# Fitting a minibinder to a bacterial cyclic nucleotide-binding domain

How can a small protein cover oily side chains without stranding their charged neighbours away from water? That is the problem at this mostly helical site on a bacterial cyclic nucleotide-binding domain-containing protein, where leucine, methionine and phenylalanine lie among acidic and basic residues. All structures and binding changes here are computed from modelled interfaces, not measured.

Target: MDTVKALKQSPLFADFSDREIGSVVETARERSFAKGEKIIEEGAEGGRAFYVLLDGTAQARKGDIVLADFGPGDYFGEMALLLEDTPRTADVLATGDTHCLLITSWDLRALIKVHPRAGDKIMAELANRFHNNLMAELDSRLRSSDPAPGD

Starting design: SPKFIKVLKKLVEDFKKMAKKKGVPGEKVLFVFKSMDKAFKKYDDGEISPEELLQEIKDFVKKFLKKLQ

Here is the predicted structure of the unmutated complex.
Amino acid sequence: MDTVKALKQSPLFADFSDREIGSVVETARERSFAKGEKIIEEGAEGGRAFYVLLDGTAQARKGDIVLADFGPGDYFGEMALLLEDTPRTADVLATGDTHCLLITSWDLRALIKVHPRAGDKIMAELANRFHNNLMAELDSRLRSSDPAPGD
Amino acid sequence: SPKFIKVLKKLVEDFKKMAKKKGVPGEKVLFVFKSMDKAFKKYDDGEISPEELLQEIKDFVKKFLKKLQ
Repeated sequence: MDTVKALKQSPLFADFSDREIGSVVETARERSFAKGEKIIEEGAEGGRAFYVLLDGTAQARKGDIVLADFGPGDYFGEMALLLEDTPRTADVLATGDTHCLLITSWDLRALIKVHPRAGDKIMAELANRFHNNLMAELDSRLRSSDPAPGD
Repeated sequence: SPKFIKVLKKLVEDFKKMAKKKGVPGEKVLFVFKSMDKAFKKYDDGEISPEELLQEIKDFVKKFLKKLQ
């Protein structure tokens, strides 16, 4: 397992220097999950943390629907940082033995404060993901409000 | 402006365009749009952090989605 290599693969940390990556590794905690273990449970009250997958694989699911597959460098669970009082929107399951870096909202705020340039890039990536999720949700809701095909 | 602000402004623009394209009544969205613009001004004035700005935008989106139900 190469934590630095995995972090450099992540869109969140792609432009971080080695020193900035070192700060992430020192600040965050590592967690391990066995194959089949739920890392995030749909409907649970959100923790104030998200996960960066360092090694292994994971999968986001909503019921029987596979939403995404994750490998080293991918991240998930970040919406809990931004949507307090909102339940987790999907399950995330380890599909093999995994090692993750757990980053709390406090850890992220500290990293952004110390590294403003890198902080801007992290916030932009999070906003991009929010943008994509919002457009999909809004399209779905506004589609259901359209008139039925007329006669 | 920073990358974050540029992305977030595009998010709000796309949100406004989709609401207009789908014919959402102006009175339902006017408060939300004004609130979003106000949040950006607070950020520009240094009153709130980037994290707080994103949280406010998300909160206004959440309120809007509830009004669509």

The binder meets the site mainly through its first and third helices. It ends at position 69, so every higher residue number belongs to the target.

## Trial 1: K22E

Q: The binder's loop residue K22 forms a salt bridge with the target's D139 and rests against L142. What does reversing its charge do?

A: Predicted affinity falls, and the starting design stays. E22 still touches L142, but the salt bridge is gone. A carboxylate probably sits poorly near the acidic D139 and D146.

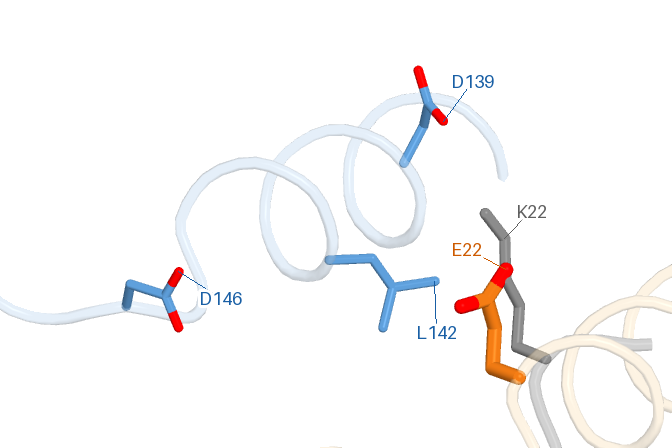
K22E near the target's D139, L142 and D146, with the old side chain gray, the new one orange and target residues blue. In every panel, a dashed line is a polar contact in that particular model; only those that persist from model to model count as bonds in the text.

## Trial 2: E51L

Q: E51, in helix 3, lies against the target's M123. How does leucine compare?

A: The predicted effect is positive, and E51L is carried forward. L51 keeps M123 and also reaches R109. Leucine likely suits methionine and the hydrocarbon stem of arginine, without the cost of pulling a charge out of water.

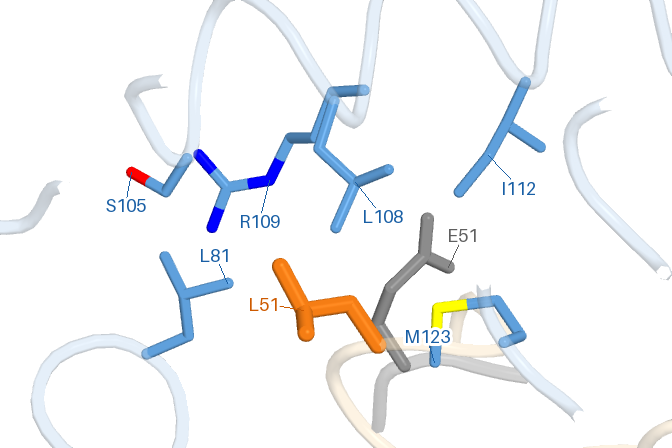
E51L among the target's L108, R109 and M123.

## Trial 3: K22E/P50F/I57L

Q: In the best design so far, K22 touches L142 and pairs with D146, P50 meets M123, and I57 grazes F130. What happens when all three change?

A: The variant is predicted to bind much more weakly and is dropped. F50 adds L126 and L57 settles against F130, but E22 loses the salt bridge, and the binder's K3 and F4 lose their backbone hydrogen bonds to D120. The new hydrophobic contact may come at the price of displacing the start of helix 1.

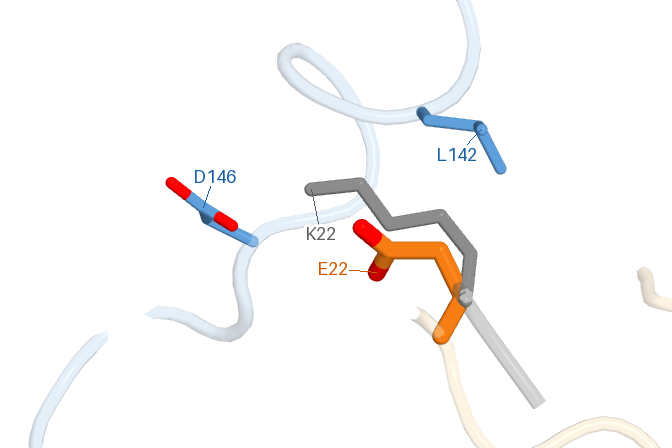
K22E beside the target's L142 and D146.

## Trial 4: M18R/K66A

Q: M18, in helix 1, contacts L138 and L142, while K66, in helix 3, only brushes R141. What do arginine and alanine bring?

A: The pair is predicted to be advantageous and joins E51L in the best design so far. R18 lies along M135 and L138 and forms a salt bridge with D139, plausibly using both its oily stem and its charged tip. A66 makes no lasting contact, though removing a positive charge near R141 could also help.

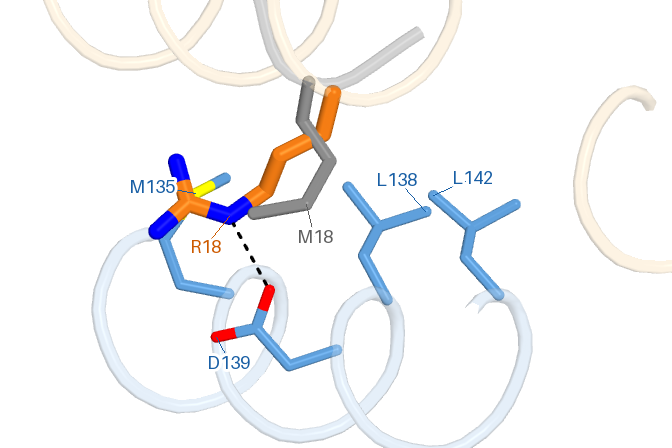
M18R with the target's M135, L138, D139 and L142.

## Trial 5: V7H/Q69K

Q: V7, in helix 1, sits against A127 and N128, and the terminal Q69 skims R141. How do histidine and lysine fare?

A: Predicted affinity falls sharply, so neither is kept. H7 touches A124 instead of valine's partners, and K69 finds no stable partner. The ring may be too bulky where the helices approach closely, although the lysine could share the blame.

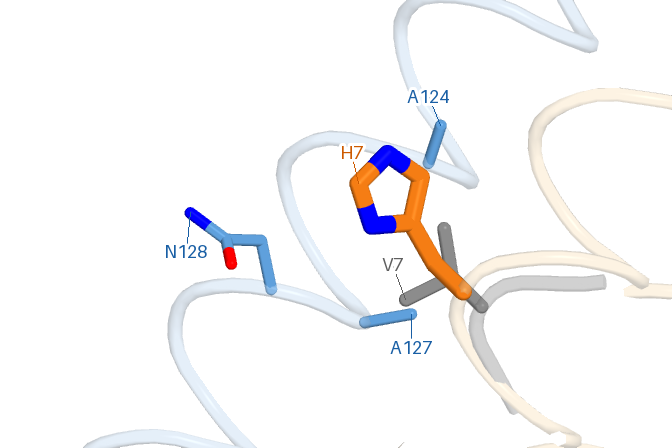
V7H near the target's A124, A127 and N128.

## Trial 6: F15Y/Q55R/L65V

Q: F15, in helix 1, covers L134 and L138. In helix 3, Q55 touches L82 and hydrogen-bonds to its backbone, while L65 meets E137 and makes a backbone hydrogen bond to R141. What follows from replacing all three?

A: The combination badly underperforms in silico and is discarded. R55 gains a salt bridge with E84 and a hydrogen bond to the L81 backbone, but approaches the like-charged R109. Y15 loses L134, and V65 touches R141 without the hydrogen bond. Repulsion and these losses may together outweigh the new ion pair.

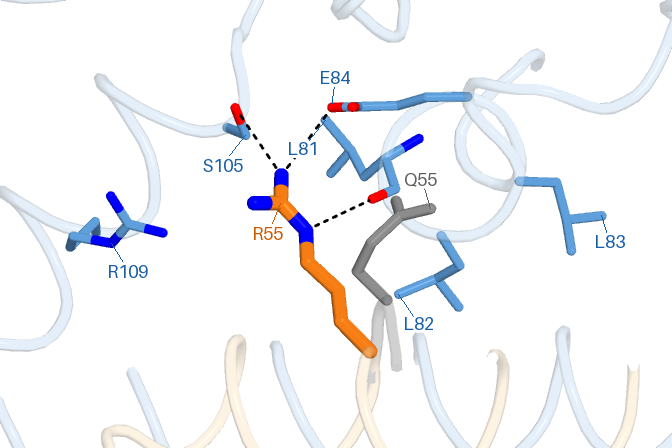
Q55R among the target's L81, L82, E84 and R109.

## Trial 7: K3L/L11T

Q: In helix 1, K3 touches D120 and hydrogen-bonds to it through the backbone, while L11 contacts F130, H131 and L134. What do leucine and threonine change?

A: The pair is predicted to be tolerated, with no clear gain, and is not adopted. L3 keeps the backbone bond, which needs no particular side chain. T11 gives up L134 and hydrogen-bonds to H131 as the binder's D14 stops doing so, perhaps an even trade.

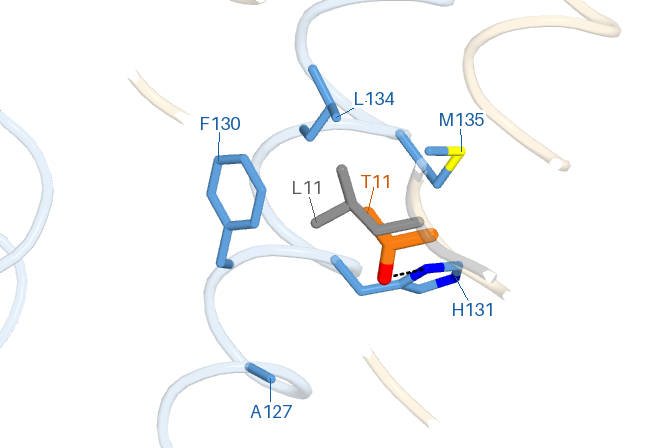
L11T facing the target's F130, H131 and L134.

## Trial 8: F15L/S49K/L54M

Q: F15 spans L134 and L138, the loop residue S49 has no regular partner, and L54, in helix 3, contacts L82, M123 and F130. How does this set compare?

A: The predicted effect is neutral, and the best design so far stands. L15 retains only L134, K49 remains unengaged, and the flexible M54 adds L126 and A127. Hydrophobic gains in one place may offset losses in another.

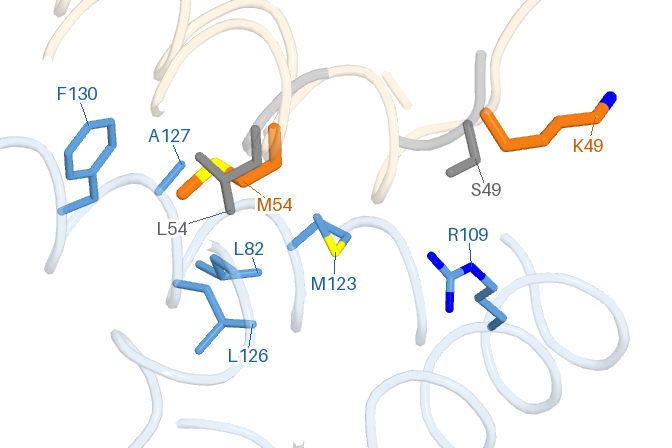
S49K/L54M, shown with the target's L82, M123, L126, A127 and F130.

## Trial 9: V7T/Q55G

Q: V7 meets A127 and N128, and Q55 both touches and hydrogen-bonds to L82. What do threonine and glycine do here?

A: Predicted affinity holds about level, and neither is taken forward. T7, shaped much like valine, keeps the same partners. G55 loses the hydrogen bond and only skims L82 and L83, suggesting that the glutamine contributes little.

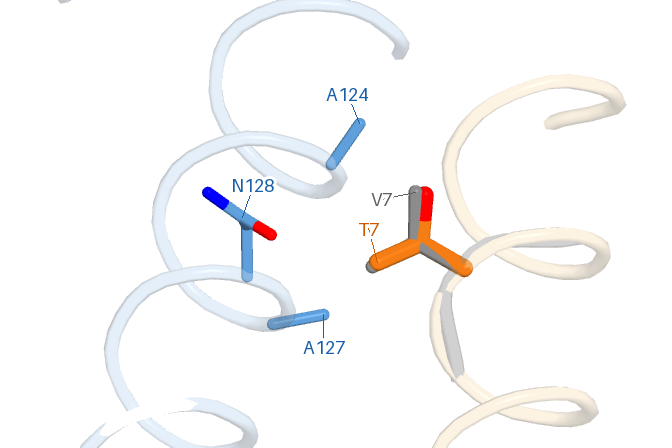
V7T beside the target's A124, A127 and N128.

## Trial 10: F15H

Q: F15 lays its ring against L134 and L138. What happens with histidine's ring?

A: The substitution is predicted to be severely damaging and is rejected. The binder can no longer be placed reliably, so new contacts cannot be read. These leucines probably need a nonpolar partner, which fits the variants containing leucine (tolerated) and the hydroxyl-bearing tyrosine (damaging).

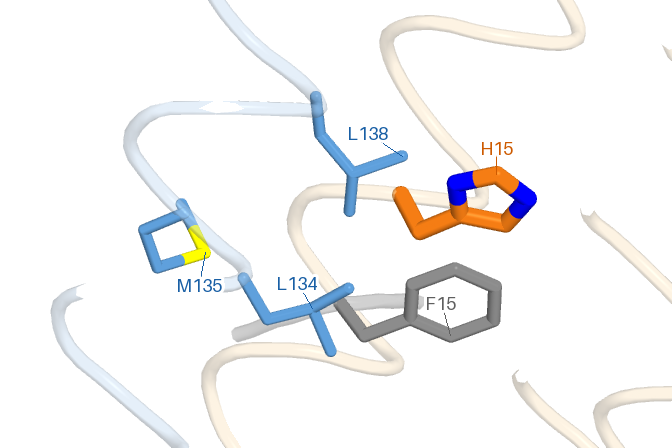
F15H with the target's L134, M135 and L138.

## Trial 11: L11V

Q: L11 reaches F130, H131 and L134. What is the effect of shortening it to valine?

A: L11V is predicted to be tolerated but offers no advantage, so leucine stays. V11 keeps F130 and H131 and lets go of L134. As with threonine, reaching L134 from here seems optional, perhaps because the binder's F15 and V61 also cover it.

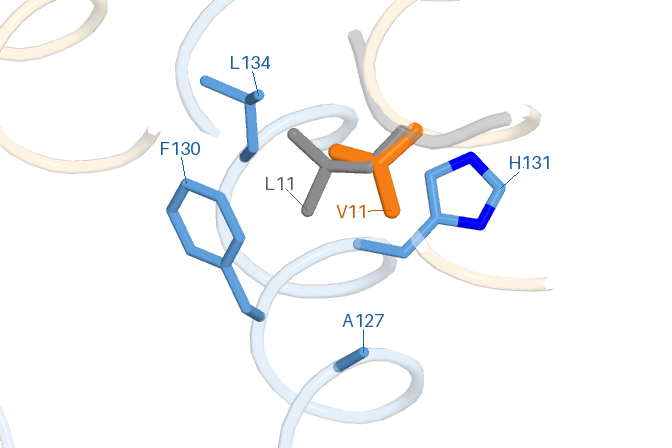
L11V next to the target's F130, H131 and L134.

## Trial 12: D14Y/R18H/Q69W

Q: D14, in helix 1, hydrogen-bonds to H131 and touches M135. R18 pairs with D139 across M135 and L138, and Q69 grazes R141. How do rings fare at these positions?

A: The predicted effect is strongly negative, and the set is dropped. The model finds no dependable binding arrangement. Histidine is shorter than arginine and usually uncharged, and tyrosine may crowd H131, but no single cause can be picked out.

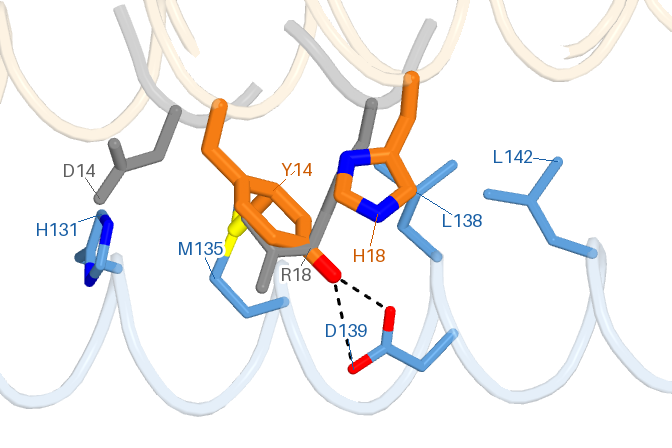
D14Y/R18H near the target's H131, M135, L138 and D139.

## Trial 13: K22Q/P50E/L51Y

Q: K22 touches L142, hydrogen-bonds to its backbone and pairs with D146. P50 meets M123, and L51 contacts L108, R109 and M123. What results from these more polar or uncharged replacements?

A: Predicted affinity falls steeply, and none is retained. The binder's position becomes uncertain, leaving no contacts to explain the result. E50 might bring an unwelcome charge near D120, or Y51 might overfill leucine's space.

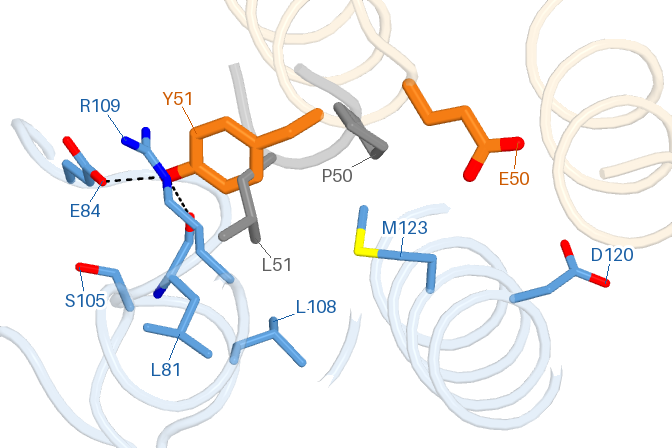
P50E/L51Y with the target's L108, R109, D120 and M123.

## Trial 14: R18I/K22I/L65D

Q: R18 and K22 form salt bridges with D139 and D146, while L65 touches E137 and makes a backbone hydrogen bond to R141. What if two isoleucines and an aspartate take their places?

A: This design is predicted to bind far more weakly and is set aside. The isoleucines keep hydrophobic contacts but lose both salt bridges. D65 gains one with R141, yet drops leucine's interactions, and the binder's L68 leaves L142. The new charge pair apparently cannot make up for the combined losses.

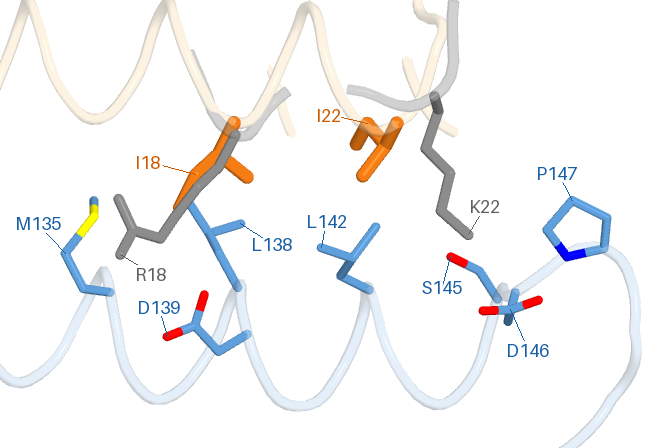
R18I/K22I along the target's M135, L138, D139, L142 and D146.

## Trial 15: K3R/F4Y/R18K

Q: K3 and F4 hydrogen-bond to D120 through the backbone, F4 also touches M123 and A127, and R18 pairs with D139. What do close chemical relatives do?

A: They perform about equally in silico and are not carried forward. The backbone bonds survive, Y4 adds A124, and K18 preserves the salt bridge, while R3 comes near the like-charged K121. Either long basic residue seems adequate at position 18.

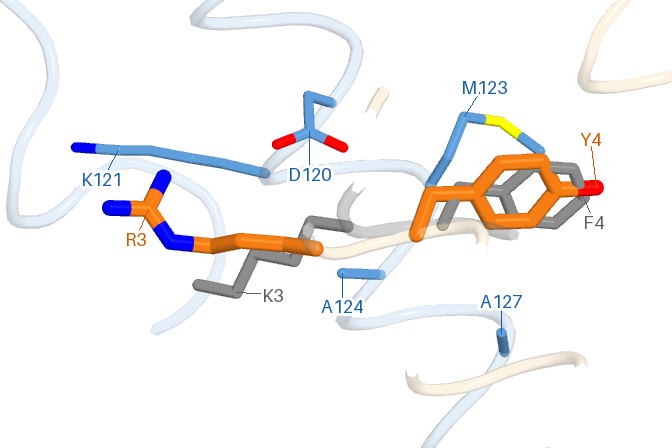
K3R/F4Y beside the target's D120, K121, M123, A124 and A127.

## Trial 16: P50Y

Q: P50, at the start of helix 3, rests on M123. How does tyrosine compare?

A: The predicted effect is strongly negative, so proline stays. No trustworthy complex emerges. Variants containing phenylalanine or glutamate here also fare poorly, suggesting that proline's compact shape or its ability to start a helix matters.

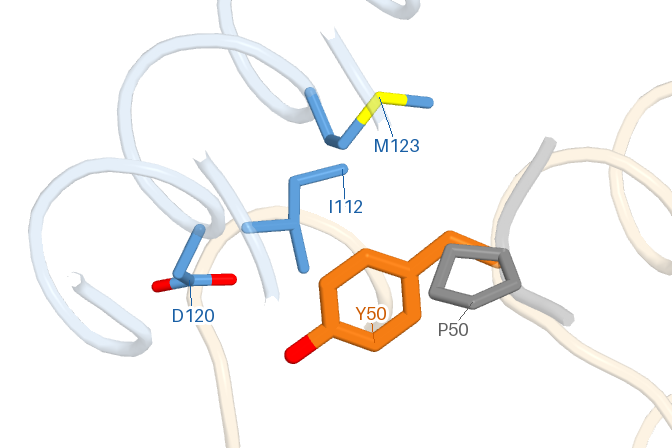
P50Y near the target's I112, D120 and M123.

## Trial 17: K3L/K22Y/K58M

Q: K3 contacts D120, K22 engages L142 and D146, and K58, in helix 3, lies against L83 and F130. What happens when these lysines become uncharged?

A: The variant outperforms the best design so far in silico, and all three substitutions are kept. L3 holds its backbone bond and touches K121 and A124. Y22 stays on L142 without the salt bridge, and M58 adds M79 and L82 to lysine's partners. Methionine plausibly suits this oily cluster better than a charged amine does, though the trial cannot apportion credit.

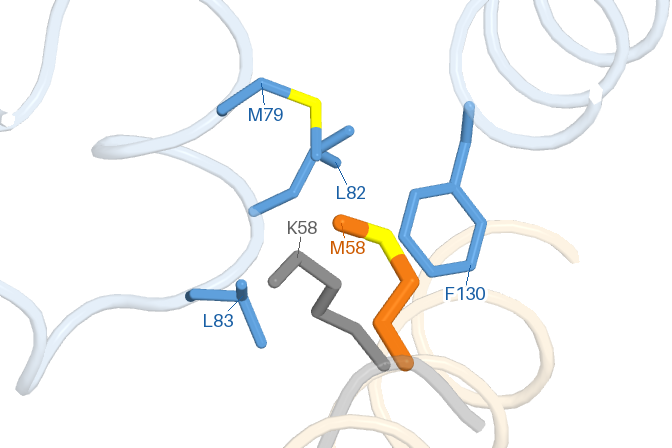
K58M among the target's M79, L82, L83 and F130.

## The resulting design

The overall best carries K3L/M18R/K22Y/E51L/K58M/K66A. It is predicted to bind much more tightly than the starting design, and its interface is modelled with confidence.

Final design: SPLFIKVLKKLVEDFKKRAKKYGVPGEKVLFVFKSMDKAFKKYDDGEISPLELLQEIMDFVKKFLAKLQ

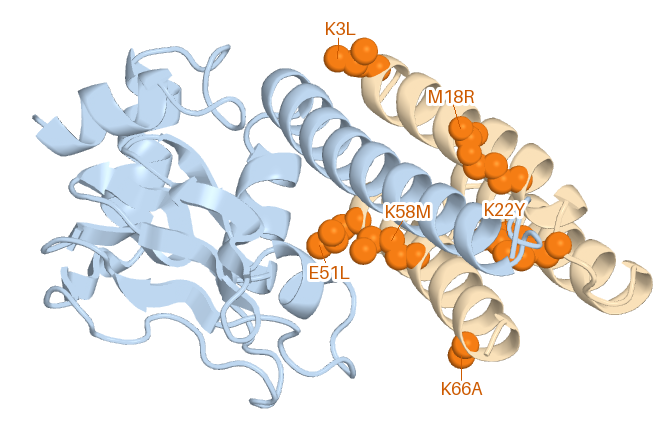
The whole final complex, with the target pale blue, the binder pale orange and side chains that differ from the start as orange spheres.

## What this target wants from a binder

The predictions favor a hydrophobic core with selected polar contacts around it. On helix 3, they favor L51 against L108, R109 and M123, leucine or methionine at 54, and M58 against M79, L82, L83 and F130. V61 and L65 continue the contact toward L134 and R141. Of the retained substitutions, only E51L is tested alone.

On helix 1, the modelled interface uses backbone hydrogen bonds from positions 3 and 4 to D120, a compact valine or threonine at 7, and D14 bonding to H131. Position 15 appears to need a nonpolar side chain against L134, and position 18 suits arginine or lysine reaching D139. Position 11 accepts smaller residues, and 22 can give up its salt bridge when tyrosine covers L142, at least alongside K3L/K58M.

The predictions argue against histidine at 15, glutamate at 22 and replacing P50, especially with tyrosine. Less directly, they discourage a ring at 7, arginine at 55 near R109, and aspartate at 65. A new salt bridge is not enough if the surrounding fit suffers.